A helical minibinder against a family 28 glycosyl transferase domain

The starting design was a 64-residue minibinder of three helices, lying against a largely helical face of a glycosyl transferase family 28 C-terminal domain-containing protein from Gammaproteobacteria.

Target sequence: MILLLLGTNPYPFNRLLHAVDEWAKNNDQYIVAQTGHTPTDNVSIECHDFVDYSQIIEWIKQAEIVICQGGFGSIKDCIKYNKSIIAVPRNPEYNECQDSQIELVEALAEEGRIIPLYDVENLHDVIKQAVKFSPPESMISEIPVLVADTINEYIGLASK

Starting binder: SSEFKELLRSFLEAVSEAQDFMSDEDIEDAVYNFYLQLVILAHRNGYSSAKDVFEEMVREYRAS

This is the structural model for those sequences.
């Protein structure tokens, strides 16, 4: 299963939804999309506008690949479950968001945490990369562990 | 540099103020939020390793 997460941003992400729907016409792959505020009138893949957070997490766990918008919350959830992530930044020049998401996506790509998709014309090649990529043995980033250790030390020193 | 200090301070203050009400899941969520903010800030300042930046931040915090 491929999961497409457009998030809950009030701006439509038509560019990504239509690229994925067009790709699906030529590829026999089960795709589930959470579309939020993006219209789905002419879309043939399985779409759900808004669902409970627990359902999002269940879909993330089931997915072989997650294609997600470059929003902070969507990416965070996928990283927590160590998924193969294709992150697509929304662009204010296309009326897809108020603030550009490219900085987060670039930063995570530089860390090797996600596969960036900047131009949707590359969708097929990026999906092939993500499918062929067998995630390494579940390796949670060392930074969340170091942060948690620091919090525990800070709380212990402060003493409730 | 001042951005890093502010990020760390605001995070530690938020956890300290809410720690009595935070479950383990809430703490984990806060840690990943901080991680993503740190990755952005490190990238913005030309660092390629958020881990190295974080370790330096902790050393400076402990020394102050």
């Amino acid at each position: 299963m491929i999961l497409l997460l457009l998030g809950t941003n009030p701006y439509p992400f038509n560019r990504l939804l239509h690229a994925v729907d067009e790709w699906a016409k030529n590829n026999d792959q089960y795709i589930v999309a959470q579309t939020g505020h993006t219209p789905t009138d002419n879309v043939s893949i399985e779409c759900h506008d808004f669902v409970d957070y627990s359902q999002i997490i269940e879909w993330i766990k089931q997915a072989e690949i997650v294609i997600c918008q470059g929003g902070f919350g969507s990416i965070k959830d996928c990283i927590k479950y160590n998924k193969s992530i294709i992150a697509v930044p929304r662009n204010p020049e296309y009326n897809e968001c108020q603030d550009s998401q490219i900085e987060l996506v670039e930063a995570l790509a530089e860390e090797g945490r996600i596969i960036p998709l900047y131009d949707v014309e590359n969708l097929h090649d990026v999906i092939k990369q993500a499918v062929k990529f067998s995630p390494p043995e579940s390796m949670i980033s060392e930074i969340p562990v170091l942060v948690a250790d620091t919090i525990n030390e800070y709380i212990g020193l402060a003493s409730k | 540099s001042s951005e890093f200090k502010e990020l760390l301070r605001s995070f530690l203050e938020a956890v300290s103020e809410a720690q009595d009400f935070m479950s383990d899941e809430d703490i984990e969520d806060a840690v990943y939020n901080f991680y993503l903010q740190l990755v952005i800030l490190a990238h913005r300042n030309g660092y390629s390793s958020a881990k190295d930046v974080f370790e330096e931040m902790v050393r400076e915090y402990r020394a102050s």

The binder's middle helix crossed the target's Phe72, Leu108 and Pro144, with charged target residues at either end. Its outer helices ran along the target helix carrying Val147, Ile151 and Tyr154. Below, residues numbered above 64 are the target's and the rest are the binder's. All structures were models, and every effect on binding was computed from them rather than measured.

H43E was expected to weaken the complex greatly. His43 had rested against the target's Glu106 and Ala107 and hydrogen-bonded to Glu110. With glutamate there, the binder had no reliable placement, probably because a hydrogen-bonding ring had given way to a negative charge among the target's own acids.

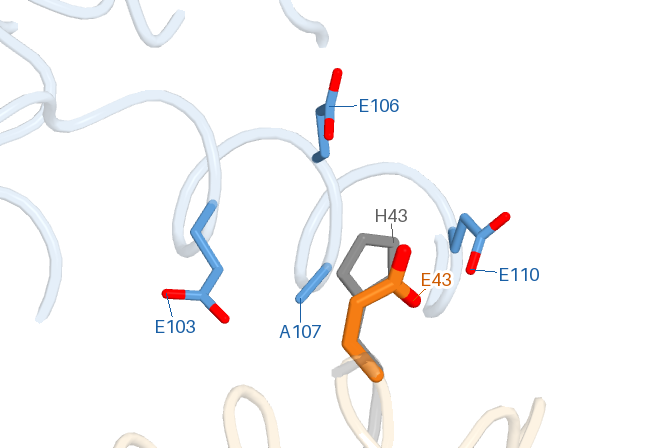
H43E near target Glu106, Ala107 and Glu110, with the old side chain gray, the new one orange and target residues blue. Each close-up shows one of several predicted models, with close polar atoms joined by dashes; the discussion ignores those that don't recur across predictions.

Next came F11I, which hurt predicted binding. Phe11 had lain against the target's Val147 and Ile151, whereas isoleucine made no consistent contact. Being hydrophobic was apparently not enough without the ring's reach.

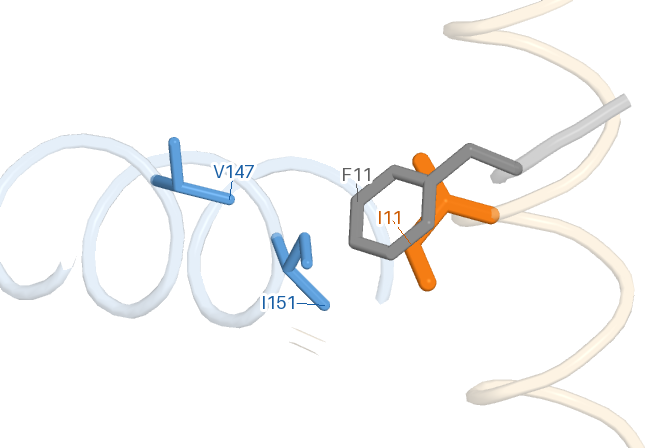
F11I beside target Val147 and Ile151.

With F34R introduced, predicted binding fell sharply. Phe34 had covered the target's Val147, and the arginine version found no dependable binding position. A charged group would be costly to bury on such a nonpolar patch.

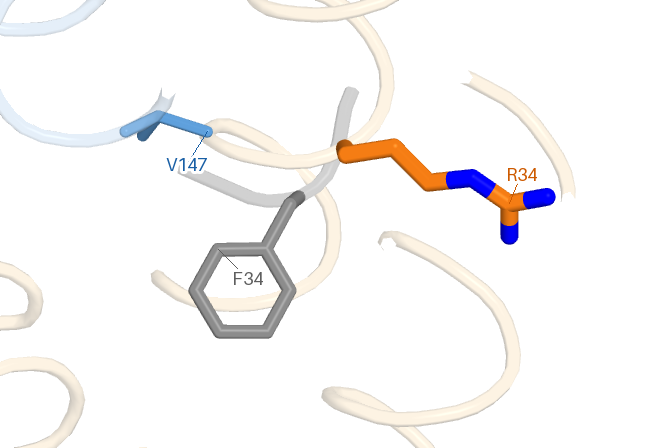
F34R beside target Val147.

Y35H+L36F was expected to loosen the complex. His35 kept the tyrosine's contacts with the target's Ile143 and Pro144 and added a hydrogen bond to Arg113, while Phe36 extended the leucine's footprint to Ile75, Ile79 and Leu104. However, the binder's Asn33 lost its hydrogen bond to Lys76, and Gln37 left Phe72. The larger ring may have displaced its neighbours, though either change could have been responsible.

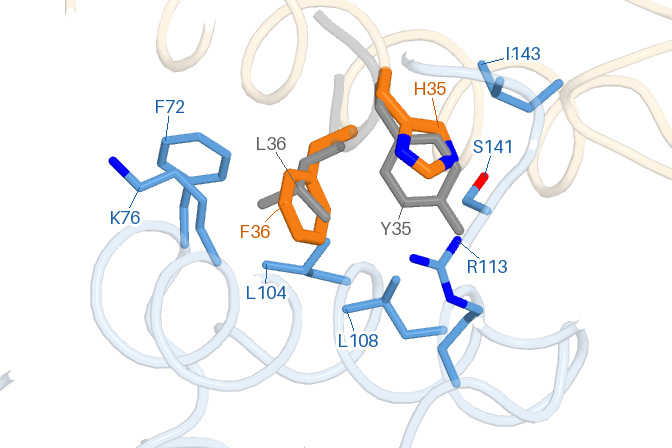
Y35H+L36F among target Phe72, Lys76, Leu108, Arg113 and Ile143.

Then came I40V, which helped predicted binding and became the current lead. Valine kept the contacts with the target's Glu103 and Leu104 but no longer reached Phe72, and the binder's Asn33 also left that ring. Lost contacts do not explain a gain, although a shorter side chain may have let the helix sit more comfortably.

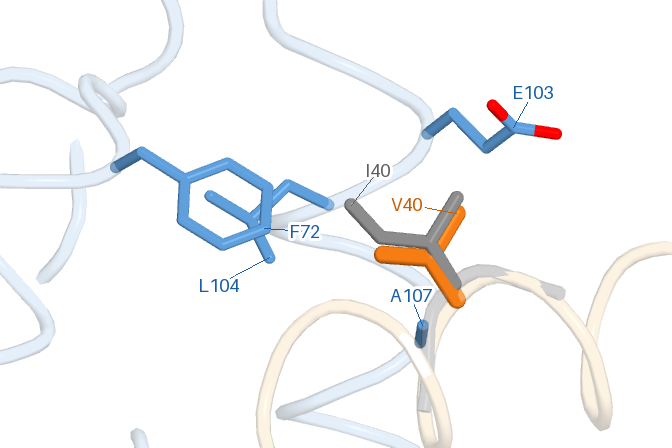
I40V near target Phe72, Glu103 and Leu104.

Adding L8Y+Y61F to the current lead weakened binding in the prediction. Leu8 had made no consistent target contact, while Tyr8 reached Thr150. Phe61 stayed against the target's Tyr154, as the tyrosine had. The contacts offered no clear cause.

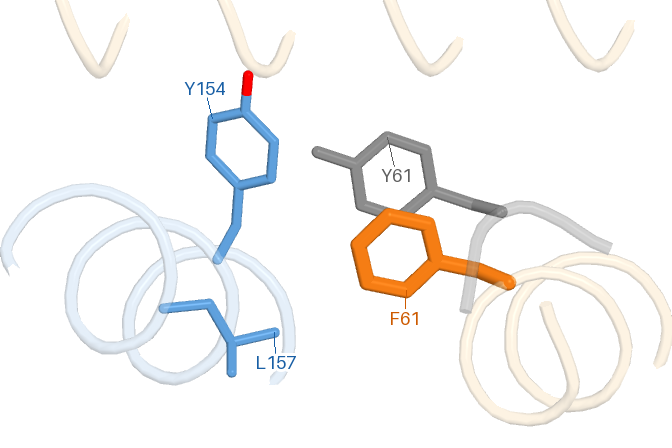
Y61F near target Tyr154 and Leu157.

E25D+A50E was expected to strengthen the complex, and both changes were carried forward. Neither acid at position 25 held a steady target contact. Ala50 had only grazed the target's Glu111 and Ile143, and Glu50 now put a negative charge near Glu111. That would ordinarily be unfavourable, so the gain went unexplained and could not be assigned to either change.

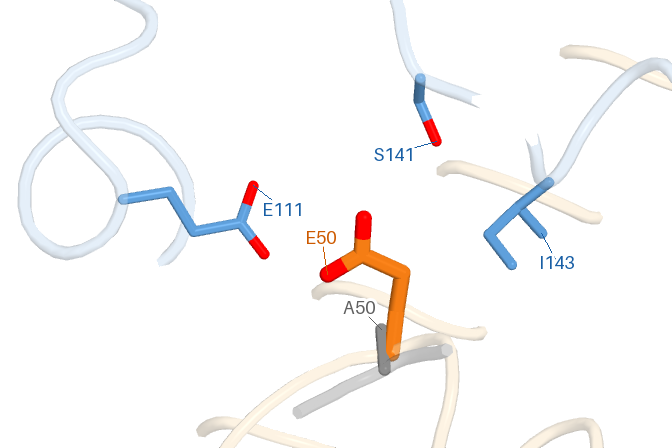
A50E near target Glu111, Ser141 and Ile143.

The next design, Y32T+F34H, badly hurt predicted binding. Tyr32 had spanned the target's Lys76, Lys80 and Pro144, and Phe34 had covered Val147. With smaller, more polar side chains at both positions, the binder could not be placed reliably, plausibly because too much nonpolar surface had gone.

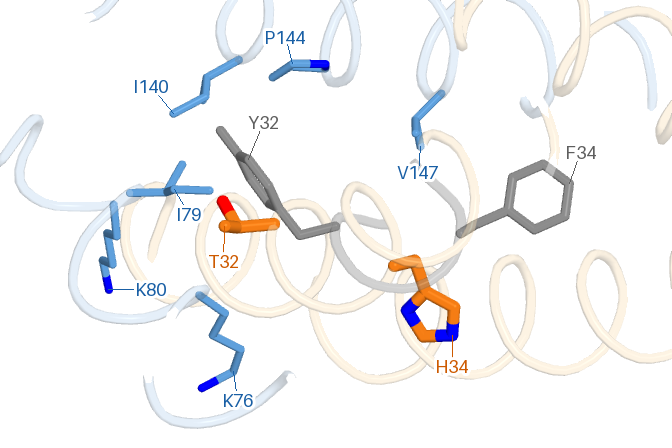
Y32T+F34H near target Lys76, Lys80, Pro144 and Val147.

With S16A+K51R introduced, predicted binding improved, and this became the current lead. Ala16 touched the target's Tyr154 as serine had, and Arg51 kept the lysine's salt bridge to Glu142 and its contact with Ile143. Alanine favours a helix and suits an aromatic neighbour, while arginine offers an acid more hydrogen-bond donors. Either might have helped.

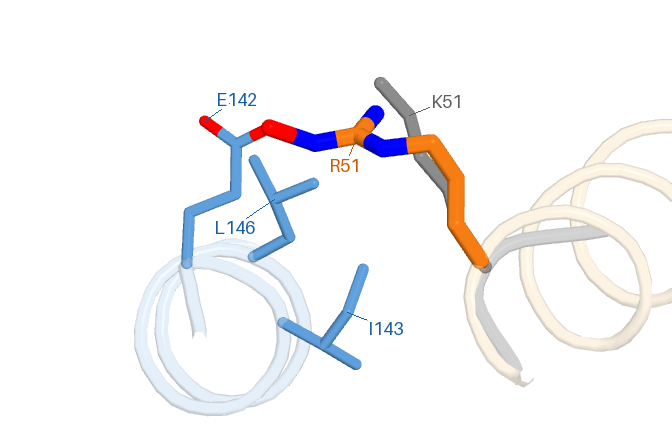
K51R near target Glu142, Ile143 and Leu146.

L8Y alone was expected to weaken the complex substantially. Unlike leucine, tyrosine hydrogen-bonded to the target's Thr150, but the binder's Leu12 lost Thr150, Tyr61 lost Tyr154 and Asp29 lost its packing against Lys76. The bulky ring seemed to gain its bond by disturbing the existing fit.

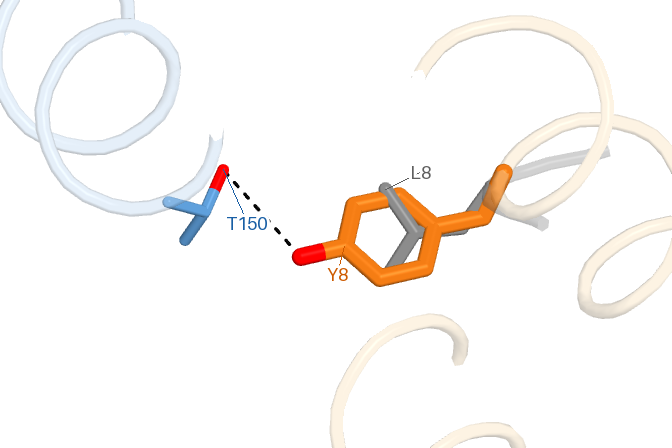
L8Y beside target Thr150.

L8Y+Y61F came up again, now on the current lead, and badly hurt predicted binding. Tyr8 hydrogen-bonded to the target's Thr150, and Phe61 kept the ring contact with Tyr154. Leu12 again lost Thr150, suggesting that dropping the hydroxyl at position 61 did not relieve the crowding.

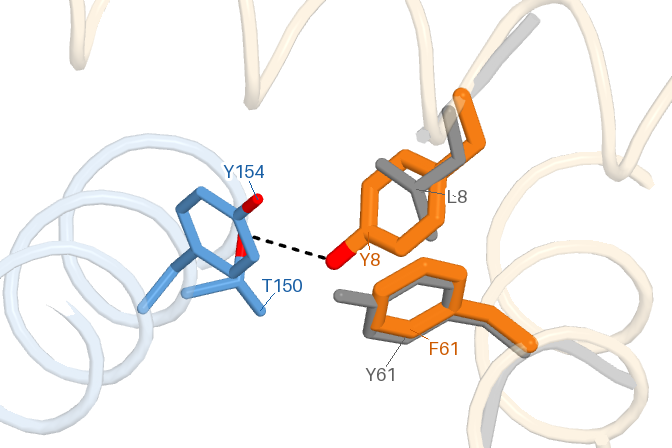
L8Y+Y61F beside target Thr150 and Tyr154.

With V31I+E50A, predicted binding dropped steeply. Ile31 added the target's Ile151 to the valine's contacts with Pro144, Val147 and Ala148. Returning to Ala50 replaced the close approach of like charges with a backbone hydrogen bond to Glu111. Both looked favourable locally, but the binder's Leu36 lost Leu104 and Asp29 packed less against Lys76, hinting at a poorer seat for the middle helix.

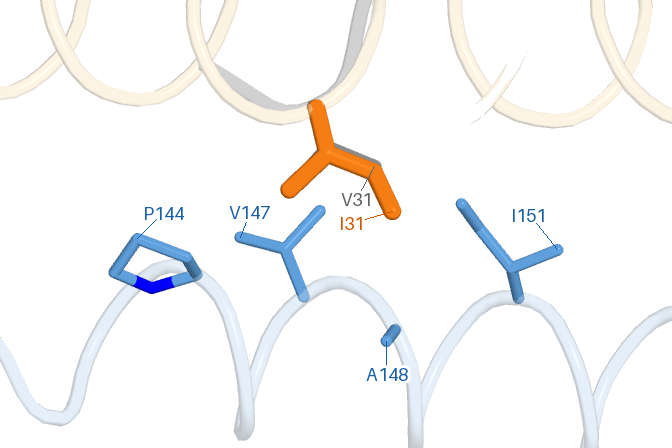
V31I among target Pro144, Val147, Ala148 and Ile151.

A18G+L36I was expected to weaken the complex greatly. Position 18 had no steady target contact before or after, although glycine tends to destabilise a helix. Ile36 kept the target's Phe72 and Lys76 but traded Leu104 and Leu108 for Ile79. Branching closer to the backbone may have denied it leucine's reach, though the glycine could also account for the loss.

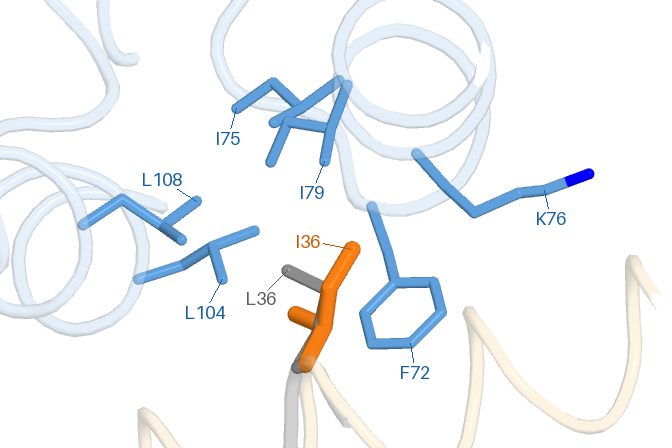
L36I among target Phe72, Lys76, Ile79, Leu104 and Leu108.

Y32V+E50A followed, and did considerable harm to predicted binding. Val32 kept the target's Lys76 and Lys80 and gained Ile79 but lost Pro144, while Ala50 regained its backbone bond to Glu111. The whole binder shifted, with Phe11 leaving Ile151 and Leu12 leaving Thr150 and Tyr154. The tyrosine ring may have been helping to fix its orientation.

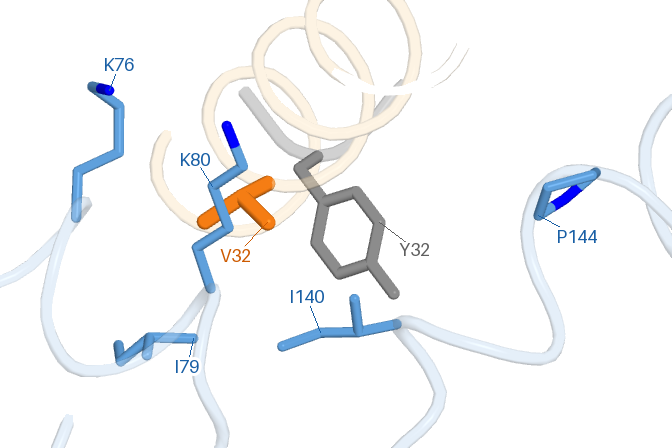
Y32V near target Lys76, Ile79, Lys80 and Pro144.

When L8Y+V39A was introduced, modelled binding became much weaker. Tyr8 touched the target's Thr150, which Leu12 again lost. Val39 had sat against Ala107 and Leu108, and alanine only brushed them. That probably left a gap, but L8Y had been very costly alone, so the alanine's share was unknown.

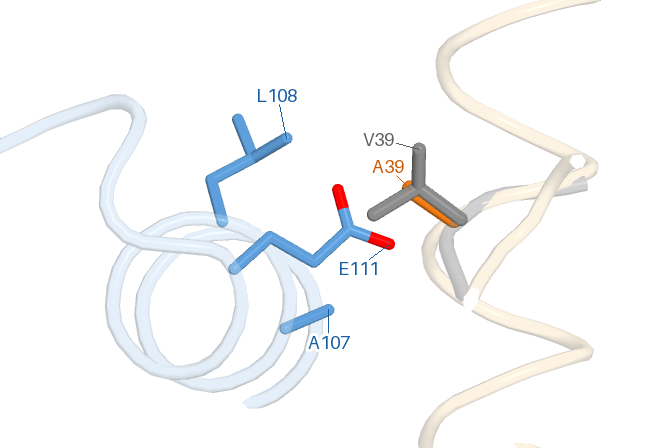
V39A near target Ala107, Leu108 and Glu111.

F34T was expected to loosen the complex severely. Threonine still touched the target's Val147, yet the binder's Leu12 lost Thr150 and Asp29 lost its packing against Lys76. Taken with the arginine and histidine designs, this suggested that position 34 needed a large nonpolar side chain, perhaps also to brace the binder's own helices.

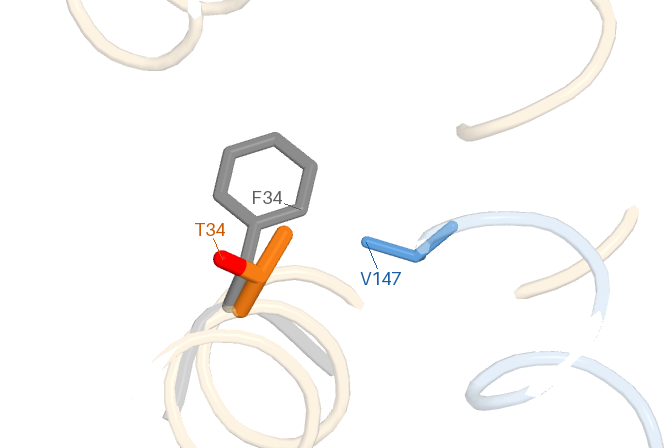
F34T beside target Val147.

Then came V40I+E50A, which badly hurt predicted binding. Both changes restored starting residues. Ile40 kept the target's Leu104 but lost the valine's contact with Glu103, Ala50 bonded to Glu111 through its backbone, and Leu36 lost Leu104. The result agreed with the earlier preference for valine without isolating it.

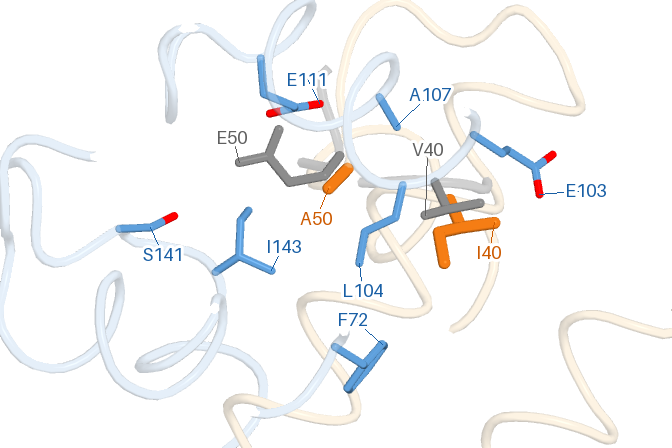
V40I+E50A near target Glu103, Leu104, Glu111 and Ile143.

With Y32H+E50A, predicted binding weakened. His32 kept the tyrosine's contacts with the target's Lys76, Lys80 and Pro144 and added Ile79, and Ala50 made its usual backbone bond. The binder's Asp25 took over the Lys80 salt bridge from Glu28, and Leu36 lost Leu104. The loss was milder than with Y32V+E50A, suggesting that a ring suited position 32 better than a short branched chain.

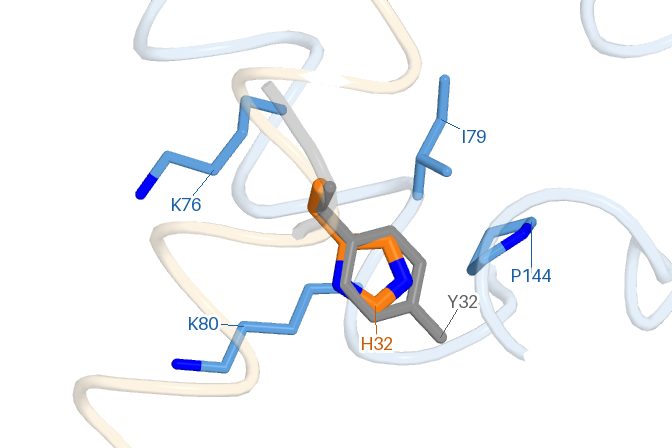
Y32H near target Lys76, Ile79, Lys80 and Pro144.

The best design overall was S16A+E25D+I40V+A50E+K51R, predicted to bind far better than the start, with a confidently modelled interface.

Final binder: SSEFKELLRSFLEAVAEAQDFMSDDDIEDAVYNFYLQLVVLAHRNGYSSERDVFEEMVREYRAS

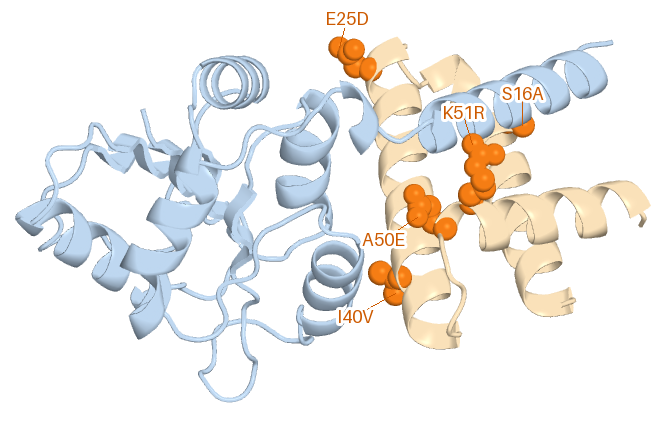
The final complex, with the target pale blue, the binder pale orange and side chains that differ from the start as orange spheres.

For this target, the predictions favour a well-fitted nonpolar centre with complementary charges around it. The binder's Phe11 and Phe34 provided the preferred large rings against the target's Val147, with Val31 and Phe54 alongside and Leu12, Ala16 and Tyr61 against Tyr154. The better designs also kept Tyr32 between Lys76 and Pro144, Leu36 against Phe72 and Leu108, and compact valines at 39 and 40, although only Val40 among these was tested alone.

At the edges, the favoured design paired the binder's Glu28 and Asp29 with the target's lysines, His43 with Glu110, and Arg44, Arg51 and Arg62 with Glu103, Glu142 and Glu153. Glu50 seems worth keeping despite its acidic neighbour, since every design reverting it fared worse, though it was never changed alone. The predictions argue against an acid at 43, a small or charged residue at 34, a shorter side chain at 11 and tyrosine at 8. They also warn against bulk added for the sake of new contacts, which repeatedly came with the loss of existing ones.